The surface this nanobody covers is a stretch of beta strands and adjoining loops on a heavy-metal-associated domain-containing protein from Eubacteriales. It includes a hydrophobic patch, an acidic loop and the tail of the chain.

Target sequence: MRVFMSKQYLLEGLCCEKCAAKIEKGINQLGGVQKAAVDPETTILSIDFKPDATADSLFEEIKKIVETNDPDVVIKNGVA

Starting nanobody: EVQLVESGGGLVQAGGSLRLSCVASGINIEGRLMAWYRQPPGNERDWVATIRNDRTGYADSVKGRFTVSRDNAKNTLYLQMNSLEPEDTATYYCWDQRYNIWGQGTLVTVSS

A model of the two together, with the target as the first chain:
């Protein structure tokens, strides 16, 4: 039985399907990530984390992947 | 002219519910990427929920408590807010991605 923590992020400013695909691919290669998907229609990044990982511990790596592939994107999770 | 007008804010006790409305004019909301944001006092505007067609996304802090929806016939976007907490106190804004247009906001105050 797999137990995943799931989290959604807004990729504010994302406007390119190629950028979305690159971000998705990069995040899927991170240790601690079970599955990631970027929906270019809604600009929502959805991540399922492996049981031994946390979103907080991976956030800086996730942010770096997003910014490297589209420097105009701001990643948001909706808490001040 | 394109306008978004939010309404439905007010004072509510913790645990209560409110439904916010965003009436659009000058655009047809069908098929558009639209969102709710909120600005807590003294803080930056934060993402709350996004909708395009049947697809939605939510910030962790509201997931399971808030529901974004729309009524294309009324050209209106909704935010149903349940199980409200004092941390939900903010001015809530409706946003249209295509024109980058914001409404004036509607104040929600949640008392403990």
């Amino acid at each position: 039985m797999r137990v995943f923590m799931s989290k959604q992020y807004l990729l504010e400013g994302l406007c390119c399907e190629k950028c979305a695909a690159k971000i998705e691919k990069g995040i899927n290669q991170l240790g601690g990530v079970q599955k990631a998907a970027v929906d270019p229609e809604t600009t929502i990044l959805s991540i399922d984390f492996k049981p031994d990982a946390t979103a907080d511990s991976l956030f800086e790596e996730i942010k770096k992947i997003v910014e490297t592939n589209d420097p105009d994107v701001v990643i948001k999770n909706g808490v001040a | 002219e394109v306008q978004l007008v939010e309404s439905g804010g007010g004072l509510v006790q913790a645990g209560g519910s409110l439904r916010l409305s965003c009436v659009a004019s000058g655009i047809n909301i069908e098929g558009r990427l639209m969102a709710w944001y909120r600005q807590p006092p003294g803080n930056e505007r934060d993402w709350v929920a996004t909708i395009r067609n049947d697809r939605t996304g939510y910030a962790d802090s509201v997931k399971g408590r808030f529901t974004v929806s729309r009524d294309n016939a009324k050209n209106t976007l909704y935010l149903q807010m349940n199980s409200l907490e004092p941390e939900d106190t903010a001015t809530y804004y409706c946003w249209d991605q295509r024109y980058n247009i914001w409404g004036q906001g509607t104040l929600v105050t949640v008392s403990s």

Numbering runs sequentially along each chain, without an antibody scheme. Every structure here, and every verdict on whether a mutation helps, hurts or preserves binding, is computed rather than measured.

At the start, the binder's framework Trp47 lies against target Tyr9, Leu10, Ile44 and Asn77, while its CDR2 loop meets target Asp39, Glu41 and Thr42. Each variant mutates the incumbent, the best binder so far.

## Variant 1

Leu33 to Asp in CDR1 comes with Thr50 to Met and Thr56 to Ser in CDR2. Leu33 rests on target Thr42, Thr50 grazes target Leu10, Thr42 and Ile44, and Thr56 grazes target Gln8. Predicted binding after these mutations is far weaker. No reliable pose emerges, so contacts cannot tell us which is responsible.

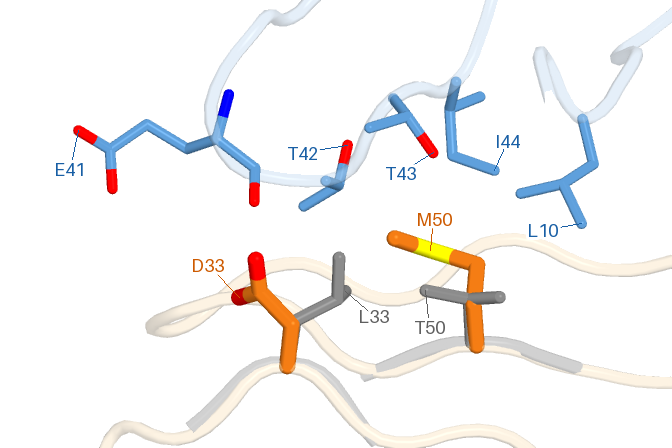
Thr50 to Met and Leu33 to Asp are overlaid on the earlier pose, with old side chains gray, new ones orange, and target Leu10, Glu41, Thr42, Thr43 and Ile44 blue. These views use one predicted model apiece and draw its polar contacts as dashes; some don't hold up in repeat predictions, and the text doesn't count them.

## Variant 2

Leu33 to Gln again alters the neighbor of target Thr42, while Arg52 to Lys replaces a CDR2 residue that lies against target Glu41 and hydrogen-bonds to its backbone. The variant's modelled engagement likely fades sharply. Its placement is uncertain, leaving the cause open.

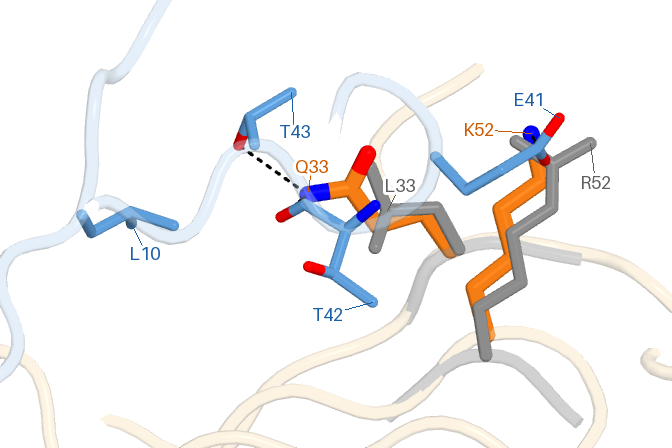
Leu33 to Gln and Arg52 to Lys appear beside target Leu10, Glu41, Thr42 and Thr43.

## Variant 3

Arg52 to Lys, beside target Glu41, now pairs with Tyr58 to Asn in CDR2, where the backbone hydrogen-bonds to target Gln8. Prediction places the variant about level with the incumbent, which stays. Lys52 loses the hydrogen bond but touches target Glu41 and Thr42, and Asn58 keeps the backbone bond. Lysine seems tolerable, casting suspicion on Gln33 in the previous variant.

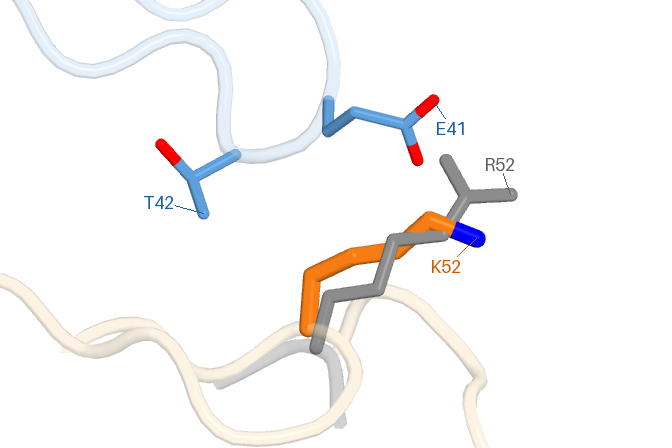
Arg52 to Lys appears beside target Glu41 and Thr42.

## Variant 4

Leu33 to Tyr and Arg52 to Lys change the residues touching target Thr42 and Glu41, respectively. The computed binding call is a large loss. There is no trustworthy pose, but given the earlier tolerance of Lys52, the bulky ring at 33 is the likelier cause.

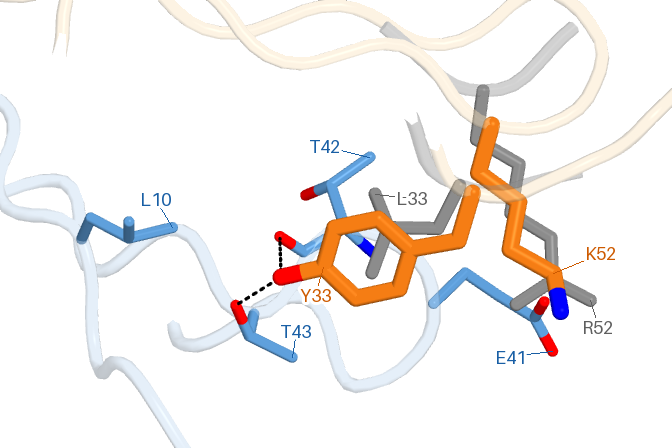
Leu33 to Tyr and Arg52 to Lys are drawn with target Leu10, Glu41, Thr42 and Thr43.

## Variant 5

Thr50 to Val alters a residue skimming target Leu10, Thr42 and Ile44, and Arg52 to Ala removes the side chain bonded to target Glu41. Grafting both onto the incumbent improves its predicted grip, and both carry forward.

Val50 packs against target Leu10 and Ile44, and Ala52 against target Glu41 and Thr42. Binder Asp46 and Trp47 gain hydrogen bonds to the target backbone at Gly78 and Lys76. Valine swaps threonine's hydroxyl for a methyl, which plausibly suits the hydrophobic patch, though we cannot credit either mutation alone.

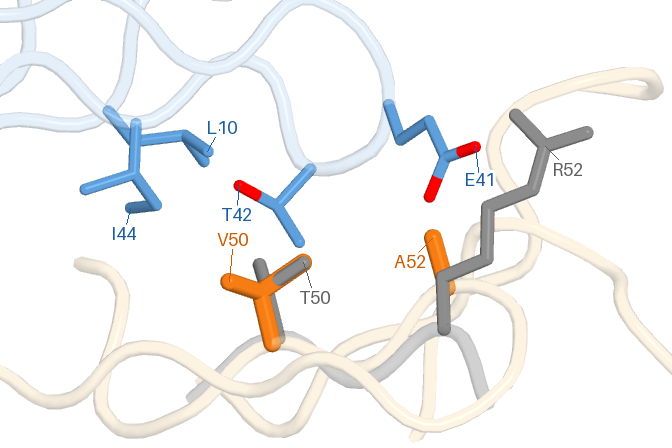
Thr50 to Val and Arg52 to Ala appear with target Leu10, Glu41, Thr42 and Ile44.

## Variant 6

Ala52 to Asn and Ala59 to Phe enlarge two CDR2 residues, the first touching target Glu41 and Thr42, the second target Gly78. Once assessed, this binder is predicted to underperform the incumbent badly. Asn52 bonds to the backbone of target Glu41 and Phe59 still meets Gly78, but binder Tyr58 loses its bond to target Gln8, and Asp60 its salt bridge to target Lys7. The added bulk may shift the binder.

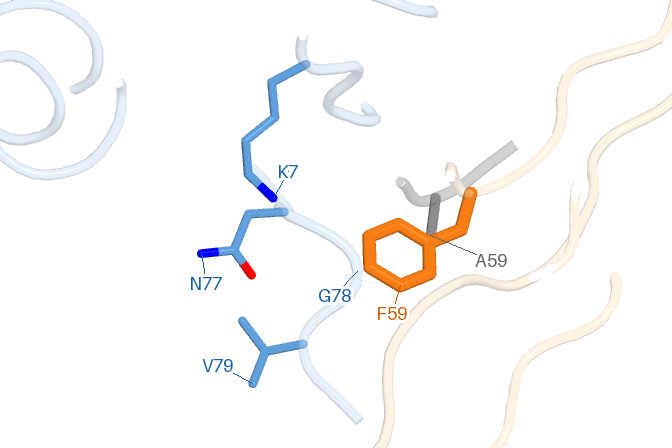
Ala59 to Phe is shown with target Lys7, Asn77, Gly78 and Val79.

## Variant 7

Leu33 to Ser shortens the side chain on target Thr42, and Tyr58 to Leu changes the residue whose backbone bonds to target Gln8. Binding afterward is computed to be weaker. Ser33 only brushes target Glu41, Leu58 loses the bond, and binder Val50 leaves target Leu10. Loosening at either mutated site could be responsible.

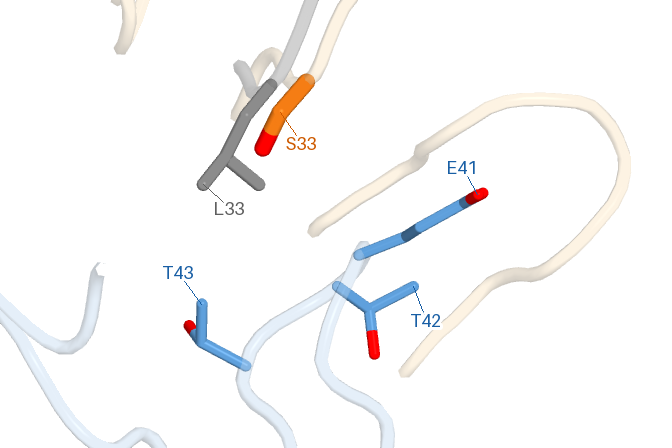
Leu33 to Ser appears beside target Glu41, Thr42 and Thr43.

## Variant 8

Ala52 to Val adds branching against target Glu41 and Thr42, and Tyr58 to Phe removes a hydroxyl from the partner of target Gln8. In the model, engagement likely fades. Both positions keep their contacts, so these do not explain the result, although the binder's framework loses some packing on target Gly78 and Val79.

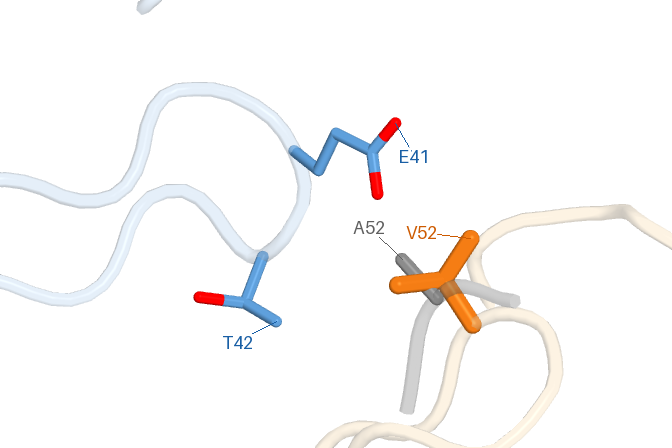
Ala52 to Val is drawn with target Glu41 and Thr42.

## Variant 9

Gly57 to Val adds a side chain where CDR2 scarcely reaches target Gln8 and Ile44. Prediction places this variant above the incumbent, so Val57 is kept.

Val57 settles on target Ile44, which binder Val50 relinquishes. Along the target's tail, binder Trp47 gains contact with Asn77 and Ala59 with Val79, while Asp46 releases Gly78. This lone mutation earns the credit, probably by covering hydrophobic surface that glycine cannot.

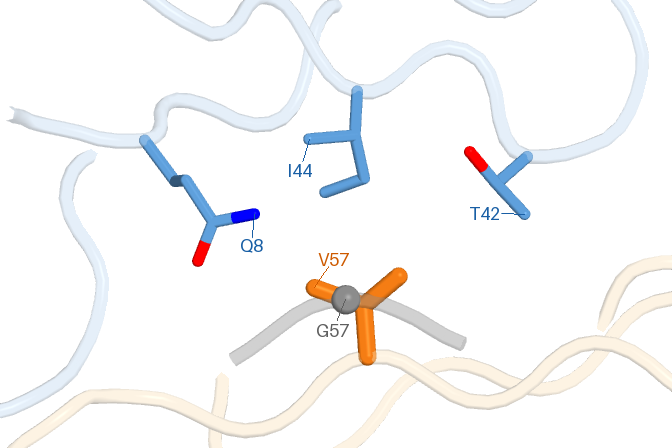
Gly57 to Val appears with target Gln8, Thr42 and Ile44.

## Variant 10

Asn53 to Glu and Asp54 to His in CDR2 accompany Arg98 to Lys in CDR3. Asn53 brushes target Glu41, and the others have no steady contact. The predicted binding call is a gain, and all three join the incumbent.

The backbones of binder Glu53, His54 and Arg55 now hydrogen-bond to target Glu41, and the His54 side chain adds a bond and packing. Lys98 makes no lasting contact. Replacing an acid with a hydrogen-bond donor near a glutamate is a plausible reason, though it is not isolated here.

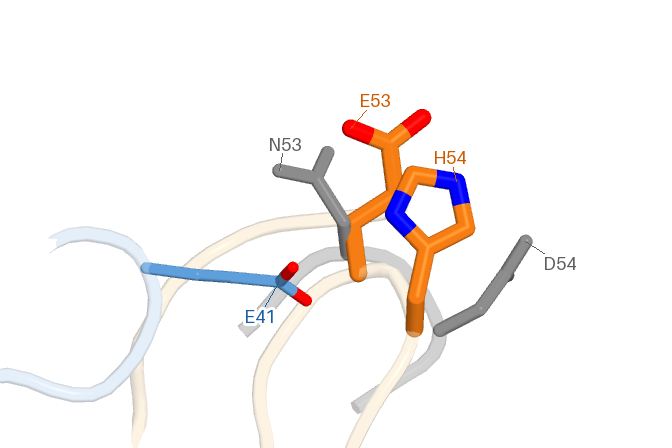
Asp54 to His and Asn53 to Glu are shown with target Glu41.

## Variant 11

Ala52 to Arg restores the original residue beside target Glu41, and Gln97 to Val changes a CDR3 residue grazing target Leu14. Adding these to the incumbent is expected to loosen its grip greatly. No dependable pose results, so we can only suspect that arginine fits the remodelled CDR2 poorly.

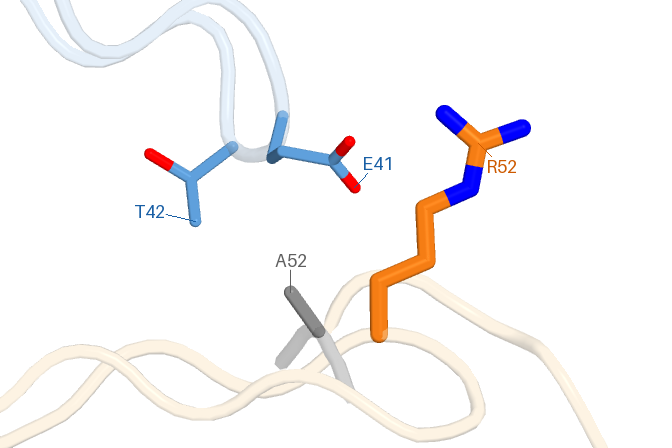
Ala52 to Arg appears beside target Glu41 and Thr42.

## Variant 12

Arg55 to Lys comes with Tyr99 to Gly. Arg55 forms a salt bridge with target Asp39 and a backbone hydrogen bond to target Glu41, while Tyr99, in CDR3, has no stable contact. On assessment, the binder is predicted to outperform the incumbent, and replaces it.

Lys55 keeps the salt bridge and trades the backbone bond for packing on target Glu41 and Thr42. Gly99 gains no contact. The slimmer cation may fit the acidic loop better, but an indirect effect of Gly99 remains possible.

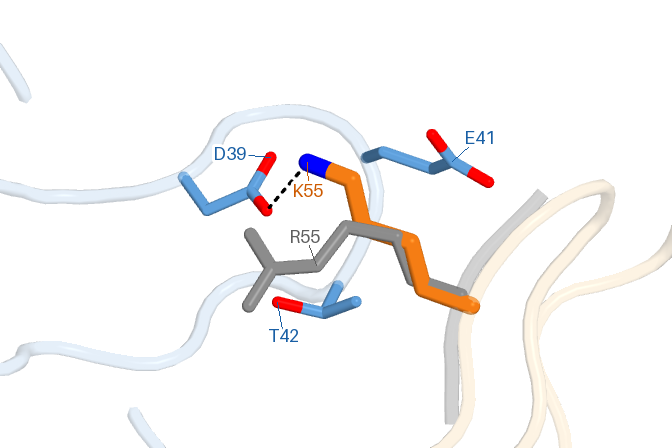
Arg55 to Lys is drawn with target Asp39, Glu41 and Thr42.

## Variant 13

Leu33 to Val, Glu53 to Tyr and Lys55 to His alter, respectively, the packing partner of target Thr42, a backbone partner of target Glu41 and the salt-bridge partner of target Asp39. Modelled binding after these mutations is much weaker. Val33 and Tyr53 merely skim target Glu41, and His55 hydrogen-bonds to Asp39 and Glu41 without a salt bridge. The new bonds apparently cannot repay the lost packing and charge pairing.

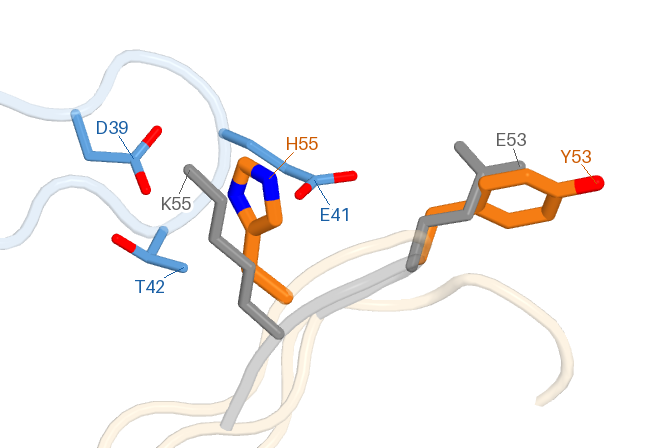
Lys55 to His and Glu53 to Tyr appear with target Asp39, Glu41 and Thr42.

## Variant 14

Val50 to Leu and Ala52 to Lys lengthen the residues on target Leu10 and Glu41, while Tyr58 to Ala trims one that now only grazes target Gln8. Computed engagement likely falls steeply. Leu50 additionally reaches target Thr42 and Ile44, and the other two keep their contacts, but binder Arg45 and Asp46 lose target Lys76. Larger side chains may gain local contact while displacing the framework.

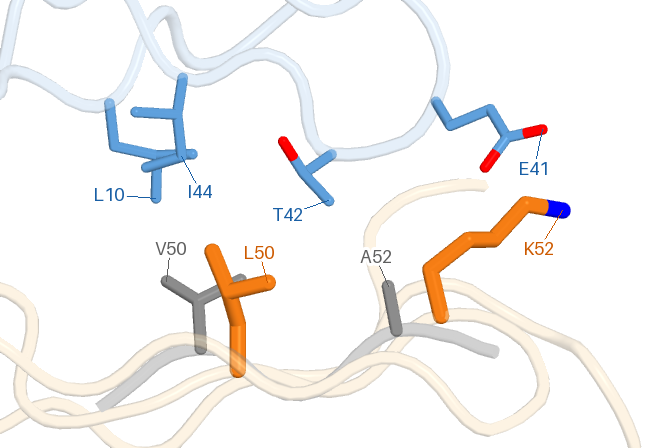
Val50 to Leu and Ala52 to Lys are shown with target Leu10, Glu41, Thr42 and Ile44.

## Variant 15

Val50 to Ile and Tyr58 to Trp enlarge the residue resting on target Leu10 and the one brushing target Gln8. Prediction puts the pair below the incumbent. Both contacts persist, and binder Lys55 gains a salt bridge to target Glu41, but framework Tyr37 comes off target Leu10. Crowding around that leucine is one possible cause.

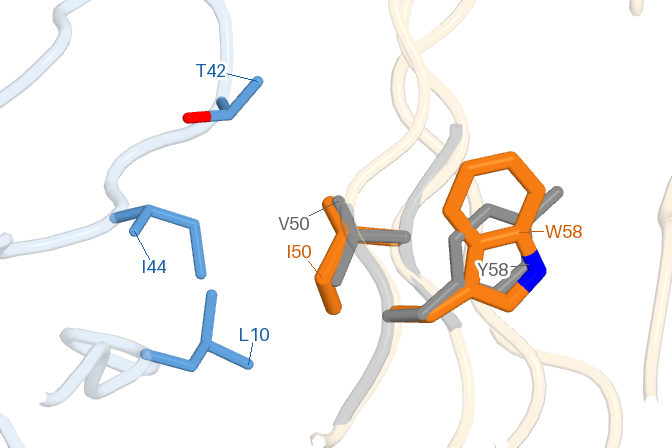
Val50 to Ile and Tyr58 to Trp appear with target Leu10, Thr42 and Ile44.

## Variant 16

Ala52 to Arg and His54 to Ala change two partners of target Glu41, and Val57 to Gly removes a side chain from target Ile44. The computed call is a heavy loss. Arg52 regains its bond to the backbone of target Glu41, but Ala54 has no steady contact and Gly57 hardly reaches Ile44. The restored bond seems a poor exchange for what histidine and valine supply.

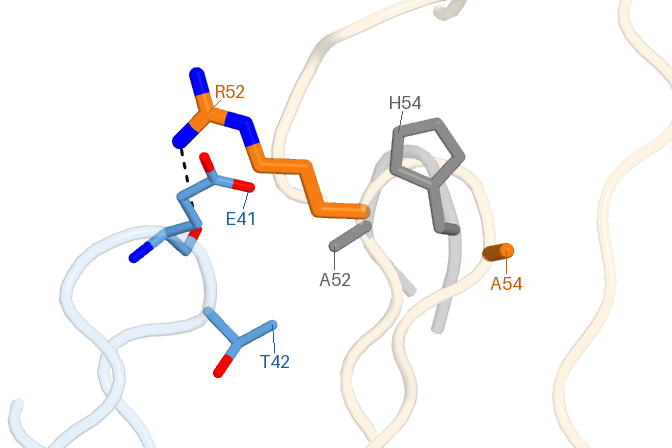
Ala52 to Arg and His54 to Ala are drawn with target Glu41 and Thr42.

## Variant 17

Val50 to Gln and Lys55 to Asn put amides in place of a hydrophobic contact with target Leu10 and the salt bridge to target Asp39. Grafting them onto the incumbent greatly loosens its predicted grip. No credible pose is available, though the chemistry suggests that neutral polar groups serve neither role.

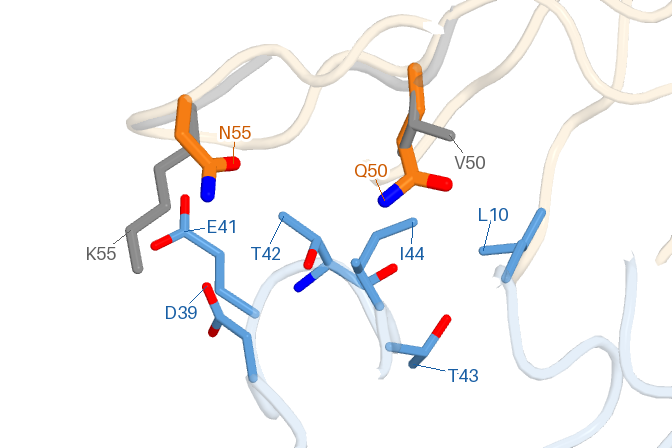
Lys55 to Asn and Val50 to Gln are overlaid on the earlier pose, with target Leu10, Asp39, Glu41, Thr42, Thr43 and Ile44.

## Variant 18

Leu33 to His alone changes the residue lying on target Thr42. Assessed computationally, the binder underperforms the incumbent. His33 bonds to the backbone of target Thr42 and touches Thr42 and Thr43, yet the framework rearranges, losing hydrogen bonds to target Lys76 and Gly78. Leucine's shape may seat the whole binder better, despite making fewer local contacts.

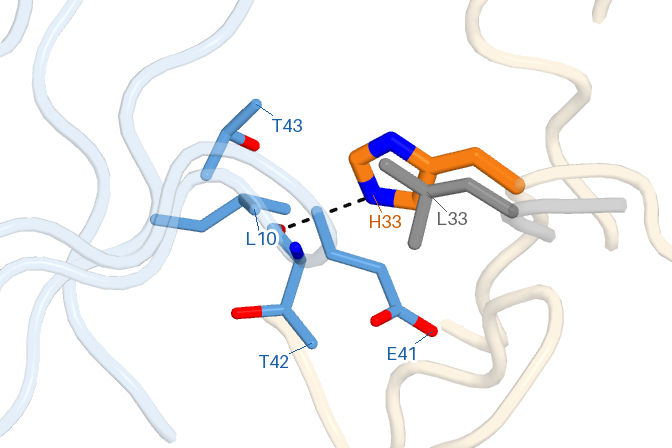
Leu33 to His appears beside target Leu10, Glu41, Thr42 and Thr43.

## What the predictions favor

The best design is variant 12, predicted to bind far better than the start. It carries Thr50 to Val, Arg52 to Ala, Asn53 to Glu, Asp54 to His, Arg55 to Lys, Gly57 to Val, Arg98 to Lys and Tyr99 to Gly.

Final sequence: EVQLVESGGGLVQAGGSLRLSCVASGINIEGRLMAWYRQPPGNERDWVAVIAEHKTVYADSVKGRFTVSRDNAKNTLYLQMNSLEPEDTATYYCWDQKGNIWGQGTLVTVSS

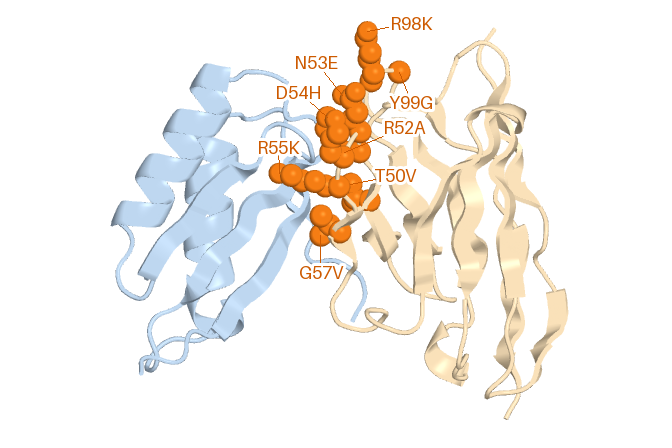
The final complex shows the target in pale blue and the binder in pale orange, with side chains that differ from the start as orange spheres.

Framework and CDR2 carry most of this confidently modelled interface. Binder Trp47 spans the target's strands and tail, supported by neighboring framework residues, and Tyr37 hydrogen-bonds to target Glu12. The retained CDR3 mutations make no steady contact.

The predictions favor compact hydrophobic side chains at binder positions 50 and 57, over target Leu10 and Ile44, and leucine at 33, against target Thr42. At the acidic loop they favor a small residue at binder position 52, a hydrogen-bond donor such as histidine at 54 for target Glu41, and lysine at 55 for target Asp39.

They disfavor replacing binder Leu33, enlarging Val50 or Ala52, and removing the charge at 55. Only Gly57 to Val and Leu33 to His are tested alone, so the other preferences are inferences from combined mutations.